# Shaping a minibinder against a Gp15 family protein

The binder covered a patch of helices and loops on a bacteriophage Gp15 family protein from Dielma fastidiosa, a surface that mixed hydrophobic side chains with polar and charged ones. The structures and binding effects described here may be plausible, but all were computed rather than measured.

Target sequence: MNILVDQFPSKVKIDGKDYGLNTDFRIGLKIMFAMQDDGLTMQEKMIVMLQLLYKEIPNDLEKAVEYAIAFLNCNEHGKEKAGISVTLFSWEKDAKYIYSAIRQSHGIDLDNEKIHWWKFMYMFLDLNPDCFFNRLVGVRDRKAKGKMDKADKEFYRQNKDIIDLPLKLSPEEKLKIEQFRKLLGKAGDESG

Starting 64-residue minibinder: MTIKEFAIMILEKNNIDKAKEAKKIDDKKEIIELLLYFLKGDNPRAYKKIKRILKDDGSLPAIE

In silico complex, binder last:
Amino acid sequence: MNILVDQFPSKVKIDGKDYGLNTDFRIGLKIMFAMQDDGLTMQEKMIVMLQLLYKEIPNDLEKAVEYAIAFLNCNEHGKEKAGISVTLFSWEKDAKYIYSAIRQSHGIDLDNEKIHWWKFMYMFLDLNPDCFFNRLVGVRDRKAKGKMDKADKEFYRQNKDIIDLPLKLSPEEKLKIEQFRKLLGKAGDESG
Amino acid sequence: MTIKEFAIMILEKNNIDKAKEAKKIDDKKEIIELLLYFLKGDNPRAYKKIKRILKDDGSLPAIE
């Protein structure tokens, strides 16, 4: 399929009925924000995905979920097509670097553009190797493998809060942190 | 299963009266609203995040 010539899918057929999709890349990104949010349960992530993606949620929920995931993955199997491990970037935290990388690599300003999710994903998979986003991903990857050289360590030291991604917390650690925040709320600032 | 059957399954685990209410609802919009209202009571932070993600008004999100 060629993103310049072929029309990307805008509907799915389930049990003989066509269901329209909201295909703008911002819808796909909002779904990805929910998918990467460790504070949401799988059921909550699924509700967000279905509500955002479908113009009308299909009656067959199991097929609706299956086809939604397939659409969001550009009908590719597994993670091989993504090109970058989902542990090496955050759609939400890295958003400005991804925006800049798309503009640098493709000459497209995503602000006020209406772009099909698949077209956005193919642009994202083909970023200039020199762009800052790819530099972040590269340092994160080498850090995870214990293979940072001297330049990587200096870059990391200077950019630690950009490079570090949110820690993955266990359910017990999340509960302890919330209890601690509640105690601090009695003595000072708190946010809900 | 349908979105209604899913909602009933979730609610039966947590709130039998809301599950009985869901069984009487045929409209998919109402079923989804009942689920979202339940999430507010069970996990208000998750409900707030979901409502913010679903709302698109171009405003900057509140700092939390």
């Amino acid at each position: 399929m060629n993103i310049l010539v072929d029309q990307f899918p805008s509907k799915v057929k389930i049990d003989g009925k066509d269901y329209g999709l909201n295909t703008d890349f911002r819808i796909g990104l909002k779904i990805m924000f929910a998918m990467q949010d460790d504070g949401l349960t799988m059921q909550e992530k699924m509700i967000v995905m279905l509500q955002l993606l479908y113009k009308e949620i299909p009656n067959d929920l199991e097929k609706a979920v299956e086809y939604a995931i397939a659409f969001l993955n550009c009908n590719e199997h597994g993670k091989e097509k993504a090109g970058i491990s989902v542990t090496l970037f955050s759609w939400e935290k890295d958003a400005k670097y991804i925006y800049s990388a798309i503009r640098q690599s493709h000459g497209i300003d995503l602000d006020n553009e209406k772009i099909h999710w698949w077209k956005f994903m193919y642009m994202f998979l083909d970023l200039n190797p020199d762009c800052f986003f790819n530099r972040l991903v590269g340092v994160r990857d080498r850090k995870a493998k214990g293979k940072m050289d001297k330049a990587d360590k200096e870059f990391y030291r200077q950019n630690k809060d950009i490079i570090d991604l949110p820690l993955k917390l266990s359910p017990e650690e999340k509960l302890k942190i919330e209890q601690f925040r509640k105690l601090l709320g009695k003595a000072g600032d708190e946010s809900g | 299963m349908t979105i209604k059957e899913f909602a009933i399954m979730i609610l039966e685990k947590n709130n039998i009266d809301k599950a009985k209410e869901a069984k009487k609802i045929d409209d998919k919009k109402e079923i989804i609203e009942l689920l979202l209202y339940f999430l507010k009571g069970d996990n208000p932070r998750a409900y707030k995040k979901i409502k913010r993600i679903l709302k698109d008004d171009g405003s900057l999100p509140a700092i939390e």

Each variant was made from the current lead, the best design up to that point, and compared with it.

## Helix 3 and its neighboring loop

With Lys28→Asn, predicted engagement of the target intensified greatly. In binder helix 3, the lysine had hydrogen-bonded to the backbone of target Ile57. Asparagine kept that bond, packed against Ile57 and also hydrogen-bonded to target Asn59, while binder Ile3 gained contacts with both. The shorter side chain probably let the binder settle closer to this target loop. This variant became the current lead.

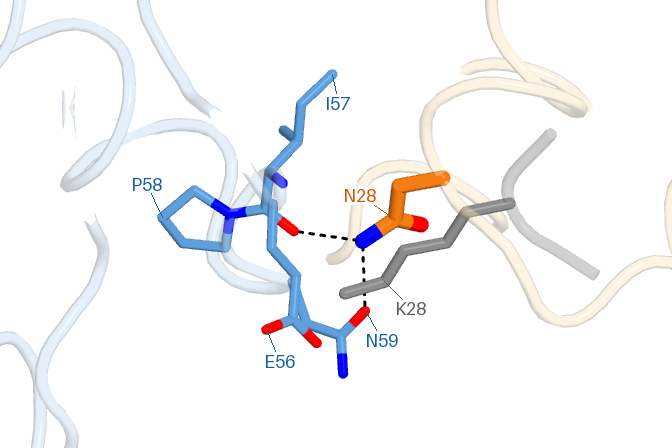
Lys28→Asn, with the old side chain in gray, the new one in orange, and target Glu56, Ile57, Pro58 and Asn59 in blue. Dashes in these pictures mark polar contacts in a single prediction; the discussion ignores those that don't recur across predictions.

The variant carrying Met1→Ile and Ile32→Tyr was predicted to bind far less tightly than the current lead. Binder Met1 had met target Leu61 through packing and a backbone hydrogen bond, and Ile32, in helix 3, had rested on target Ile47 and Gln51. The variant could not be placed reliably on the target. Tyrosine may have fitted poorly, but either change could have been responsible.

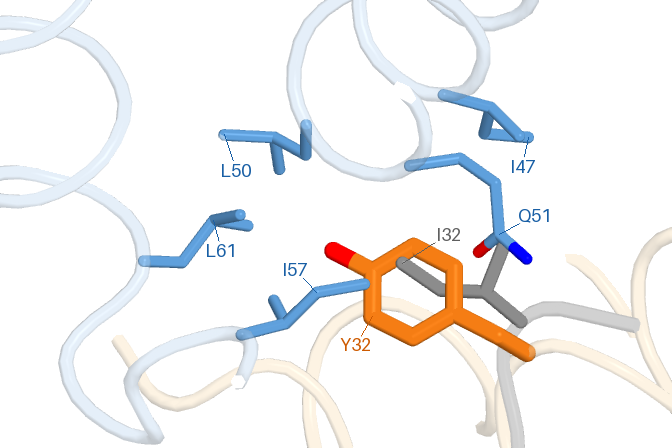
Ile32→Tyr beside target Ile47, Leu50, Gln51, Ile57 and Leu61.

Pairing Lys29→Asp with Asn43→Lys was strongly unfavorable for modelled binding. Lys29, in helix 3, had hydrogen-bonded to the backbones of target Gln51 and Tyr54, whereas Asn43, in a binder loop, had no lasting contact. No dependable binding arrangement emerged. Aspartate might have repelled the backbone oxygens, although the two changes were not separated.

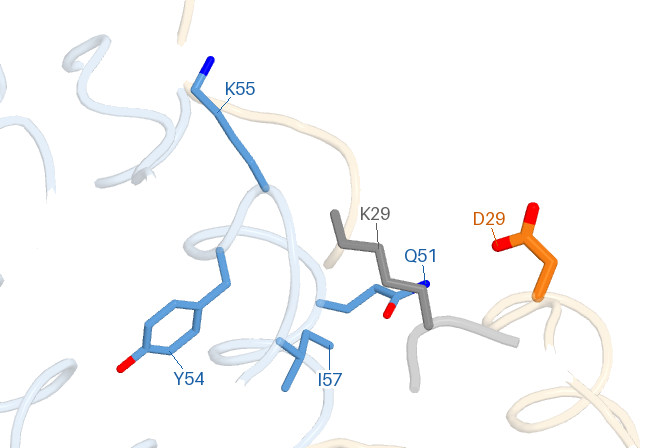
Lys29→Asp, overlaid on the earlier design's pose, near target Gln51, Tyr54, Lys55 and Ile57.

The computed outcome of Ile32→Gln with Lys40→His was a much less stable complex. These helix 3 changes removed a hydrophobic partner of target Ile47 and the lysine that had formed a salt bridge with target Glu44. Either loss could have mattered, and the binder's position was too uncertain to reveal new contacts.

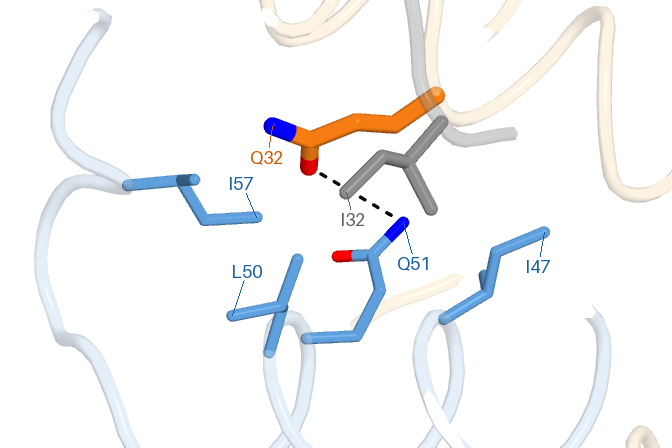
Ile32→Gln beside target Ile47, Leu50, Gln51 and Ile57.

## Helix 1 and the C-terminal tail

Next came Phe6→Trp, and predicted affinity for the target improved. From binder helix 1, phenylalanine had touched target Gln43 and Leu61. Tryptophan reached Met46 and Ile47 as well, suggesting that its larger ring covered this mostly hydrophobic patch more fully. Elsewhere, binder Ile10 gained contact with target Gln43, though binder Ile32 lost its contact with Ile47. Trp6 joined Asn28 in the current lead.

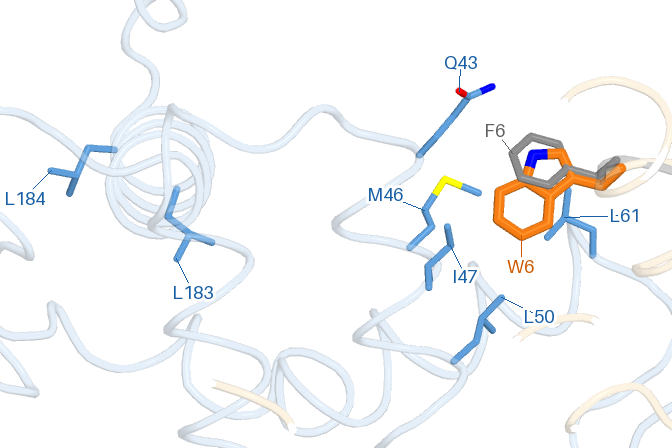
Phe6→Trp among target residues including Gln43, Met46, Ile47, Leu50 and Leu61.

After Pro61→Leu, the modelled interaction was essentially undisturbed. Neither residue at this position in the binder's tail made lasting contact with the target, so the added hydrophobic surface presumably had nothing to rest against. The change was not kept.

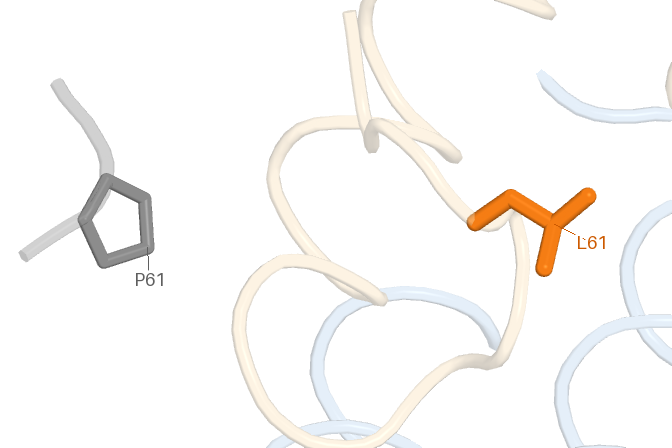
Pro61→Leu, with the old binder overlaid on the new pose and no target residue near enough to draw.

With Ile10→Gln, predicted engagement waned. The helix 1 isoleucine had packed against target Gln43, which glutamine only grazed, and binder Asn43 lost a hydrogen bond to target Glu44. Even a polar residue such as Gln43 has carbon atoms to pack against, and isoleucine seemed the better partner for them.

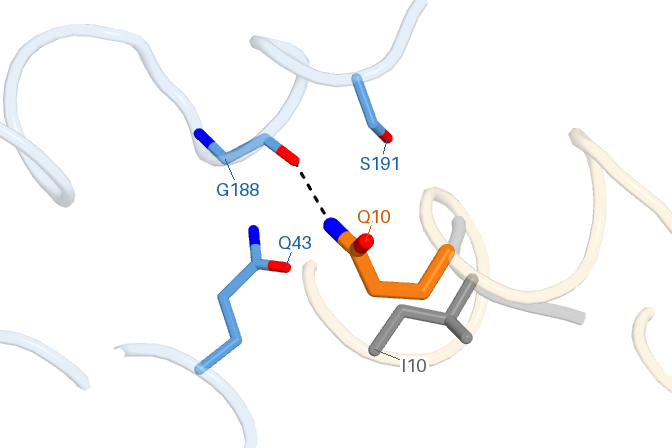
Ile10→Gln near target Gln43, Gly188 and Ser191.

## Around target Gln51 and Ile57

Taken alone, Ile32→Ala was expected to bind less tightly than the current lead. Isoleucine had leaned on target Gln51 and Ile57, but alanine scarcely reached them. The binder shifted, and its Met1, Ile3 and Ile10 lost packing contacts. The bulk of Ile32 therefore appeared to help seat helix 1 as well as its own helix.

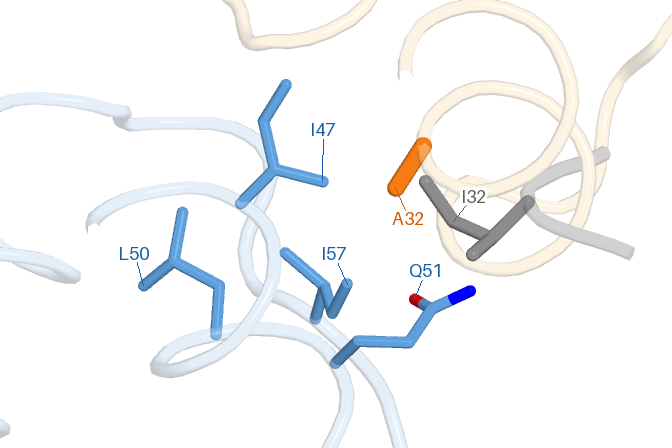
Ile32→Ala beside target Ile47, Leu50, Gln51 and Ile57.

Lys29→Met with Ile63→Met had no appreciable effect on predicted binding. Binder Met29 packed against target Gln51 and Ile57 but gave up the lysine's hydrogen bonds to the target backbone, while tail position 63 stayed unengaged. Those bonds seemed dispensable, at least when a long side chain still supplied packing. Neither change was carried forward.

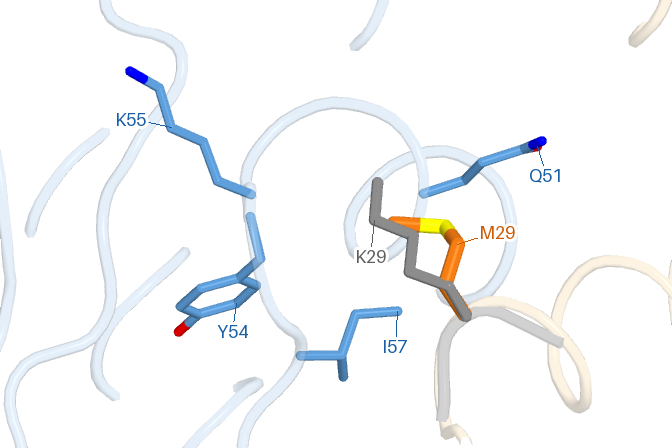
Lys29→Met near target Gln51, Tyr54, Lys55 and Ile57.

The predicted outcome of Asn28→Pro with Leu54→Met was a more stable complex. Binder Pro28 lacked the asparagine's hydrogen bonds but lay against target Ile57 and Asn59, hinting that close fit mattered more here than hydrogen bonding. In helix 4, Leu54 had touched only target Leu52, whereas the flexible methionine also reached Val48 and Gln51. Binder Ile32 regained target Ile47, and binder Lys29 lost its bonds to the target backbone. The gain could not be assigned to either change alone, and both joined Trp6 in the current lead.

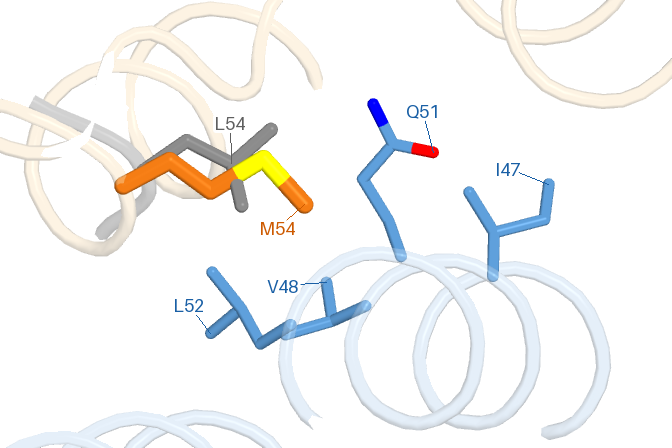
Leu54→Met beside target Ile47, Val48, Gln51 and Leu52.

## The two ends of the binder

The next change was Ser59→Ala, and computed affinity was roughly maintained. This tail position had no persistent target contact before or after, so the serine's hydroxyl probably contributed little. The current lead kept Ser59.

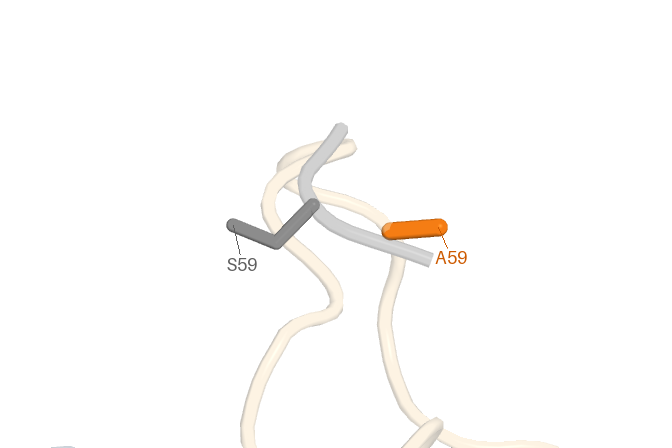
Ser59→Ala, with the old binder overlaid on the new pose and no target residue within drawing range.

Due to Ile3→Leu, the modelled interaction was severely undermined. In helix 1, Ile3 had packed against target Asn59 and Leu61 and formed a backbone-to-backbone hydrogen bond with Asn59. Leucine made only glancing contacts and lost that bond, and binder Pro28 also lost touch with Asn59. Because these side chains are isomers, the position of the branch probably mattered more than size.

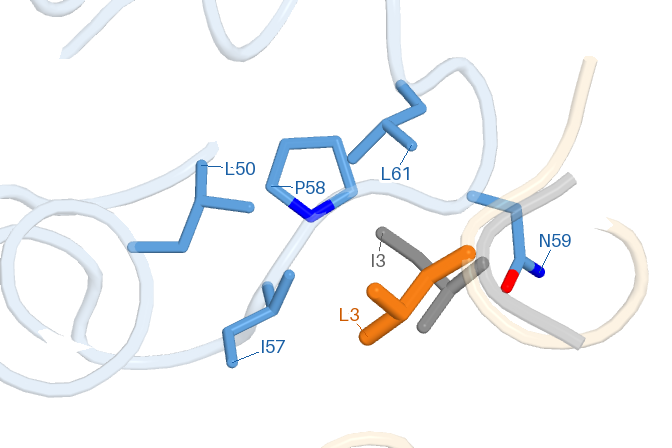
Ile3→Leu near target Leu50, Ile57, Pro58, Asn59 and Leu61.

With Trp6→Asp and Ala46→Val, predicted engagement fell sharply. Of the tryptophan's target partners, aspartate kept only Gln43, losing Met46, Ile47 and Leu61. The binder shifted, and its Met1 came away from target Leu61 and Glu62. Position 46, in helix 4, only skimmed the target with either residue. A small, charged group facing a hydrophobic patch was a likely cause, though valine may have contributed.

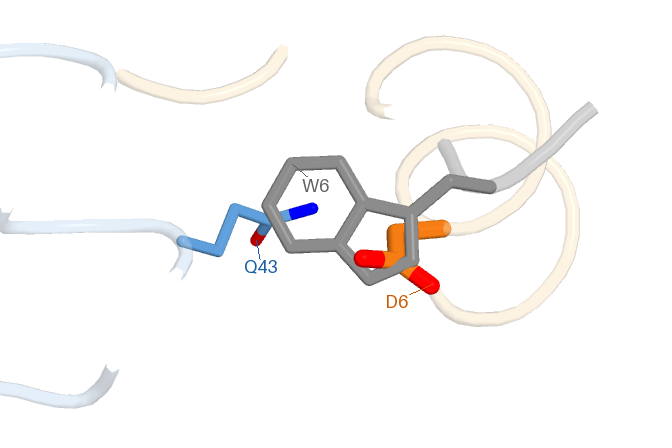
Trp6→Asp near target Gln43, with the old binder overlaid on the new pose.

## Helix 4 and the target's acidic residues

The variant combining Ile3→Tyr and Ile53→Tyr was predicted to bind far less tightly than the current lead. Binder Tyr3 kept the backbone bond to target Asn59 and packed against Leu50, Ile57 and Leu61. In helix 4, Tyr53 kept target Phe33 and Ala34, exchanged Lys30 for Leu40 and Val48, and hydrogen-bonded to Asp37. However, binder Met1, Pro28 and Ile32 lost contacts. One or both rings may have gained local partners at the expense of the overall fit.

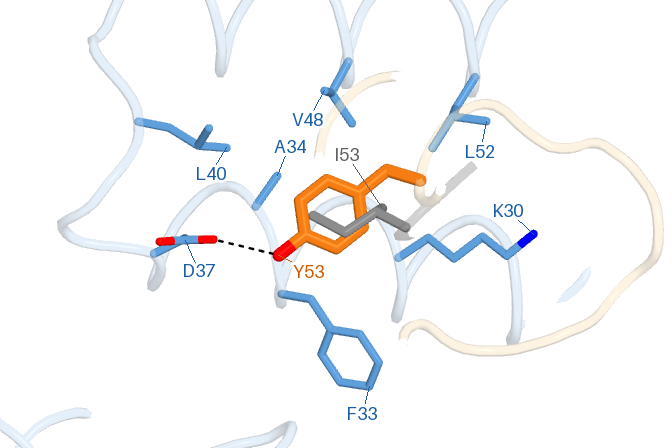
Ile53→Tyr among target Lys30, Phe33, Ala34, Asp37, Leu40, Val48 and Leu52.

Ala46→Trp was highly unfavorable for computed binding. Alanine had brushed target Leu40 and Glu44, whereas tryptophan rested on Gly39. Binder Lys49 lost its packing against target Leu40, as did binder Ile32 against target Ile47. The large ring may have pushed helix 4 away from this target loop.

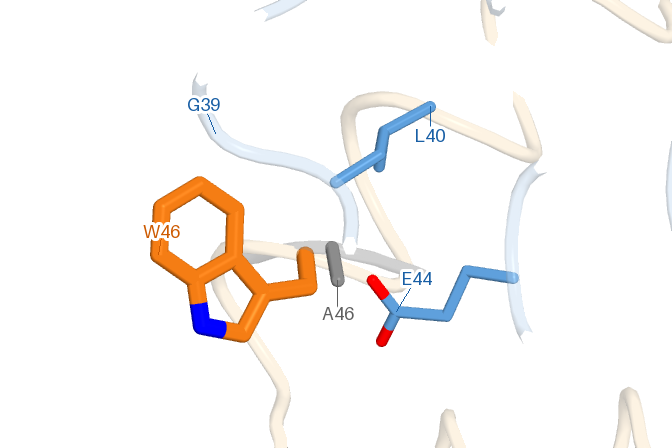
Ala46→Trp beside target Gly39, Leu40 and Glu44.

The modelled outcome of Arg52→Tyr was a greatly destabilized complex. From helix 4, arginine had formed a salt bridge with target Glu92. Tyrosine found no lasting partner, and binder Ile32 again lost target Ile47. Reaching that acidic residue probably required a long, positively charged side chain.

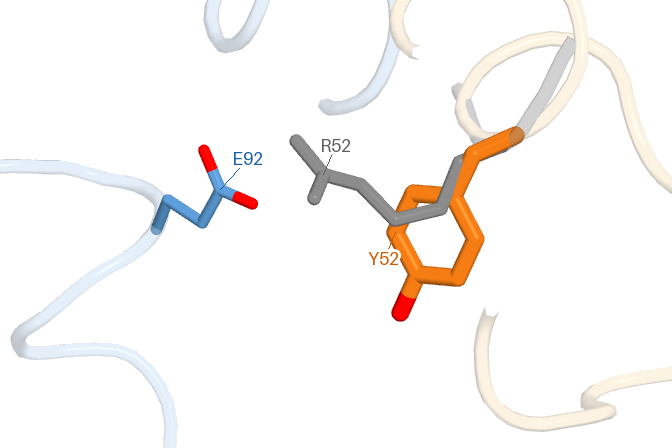
Arg52→Tyr near target Glu92.

With Leu39→Tyr, predicted affinity worsened. The helix 3 leucine had packed against target Glu44. Tyrosine kept that contact, added Ile47 and hydrogen-bonded to Gln43, while binder Ile32 lost target Ile57. These contacts did not clearly explain the decline.

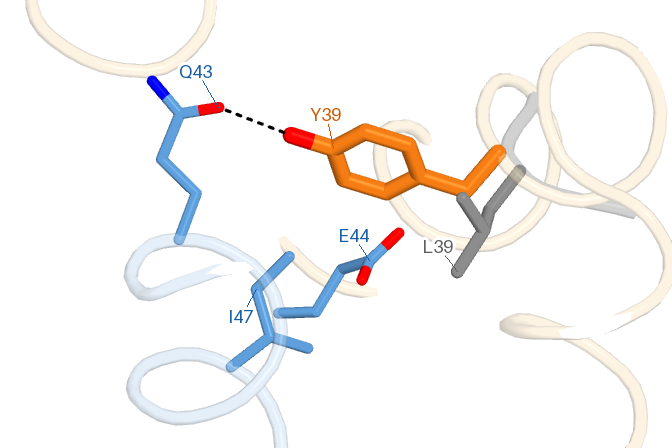
Leu39→Tyr beside target Gln43, Glu44 and Ile47.

## The whole interface

The best design carried Phe6→Trp, Lys28→Pro and Leu54→Met, and was predicted to bind far better than the starting design.

Final sequence: MTIKEWAIMILEKNNIDKAKEAKKIDDPKEIIELLLYFLKGDNPRAYKKIKRIMKDDGSLPAIE

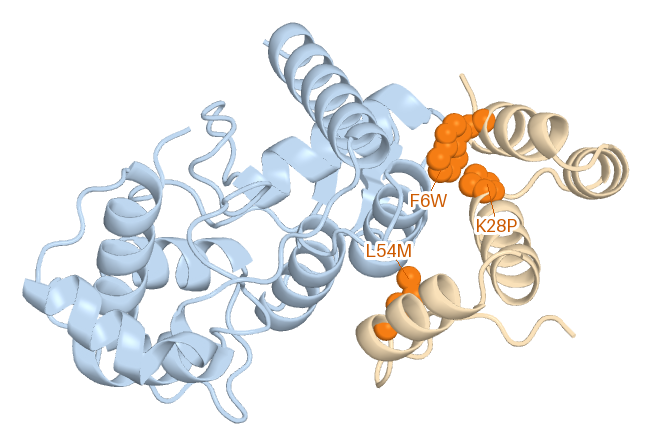
The final complex, with the target in pale blue, the binder in pale orange and the side chains that differ from the start as orange spheres.

The predictions favored a close fit along the target loop from Ile57 to Asn59 and at Leu61, with backbone hydrogen bonds from binder Met1 and Ile3 and a compact residue at position 28, such as asparagine or proline. Against the target helix spanning Gln43 to Leu52, they favored a large aromatic at binder position 6, isoleucine at 10 and 32, leucine at 39, and methionine at 54, which was tried only alongside Pro28. Binder Leu35, Leu36 and Ile50 also packed there but were never varied, and binder Ile53 covered target Phe33 and Ala34. Positive charges completed the interface, with binder Arg52 meeting target Glu92 and the untested Lys49 meeting target Asp37.

In the binder, the predictions disfavored leucine at 3, glutamine at 10, alanine at 32, tryptophan at 46 and tyrosine at 39 or 52. Aspartate at 6 or 29, glutamine at 32 and tyrosine at 3, 32 or 53 also fared poorly, though only ever tried in paired changes. Changes in the tail offered no gain, and extra local contacts were no guarantee of a better predicted fit.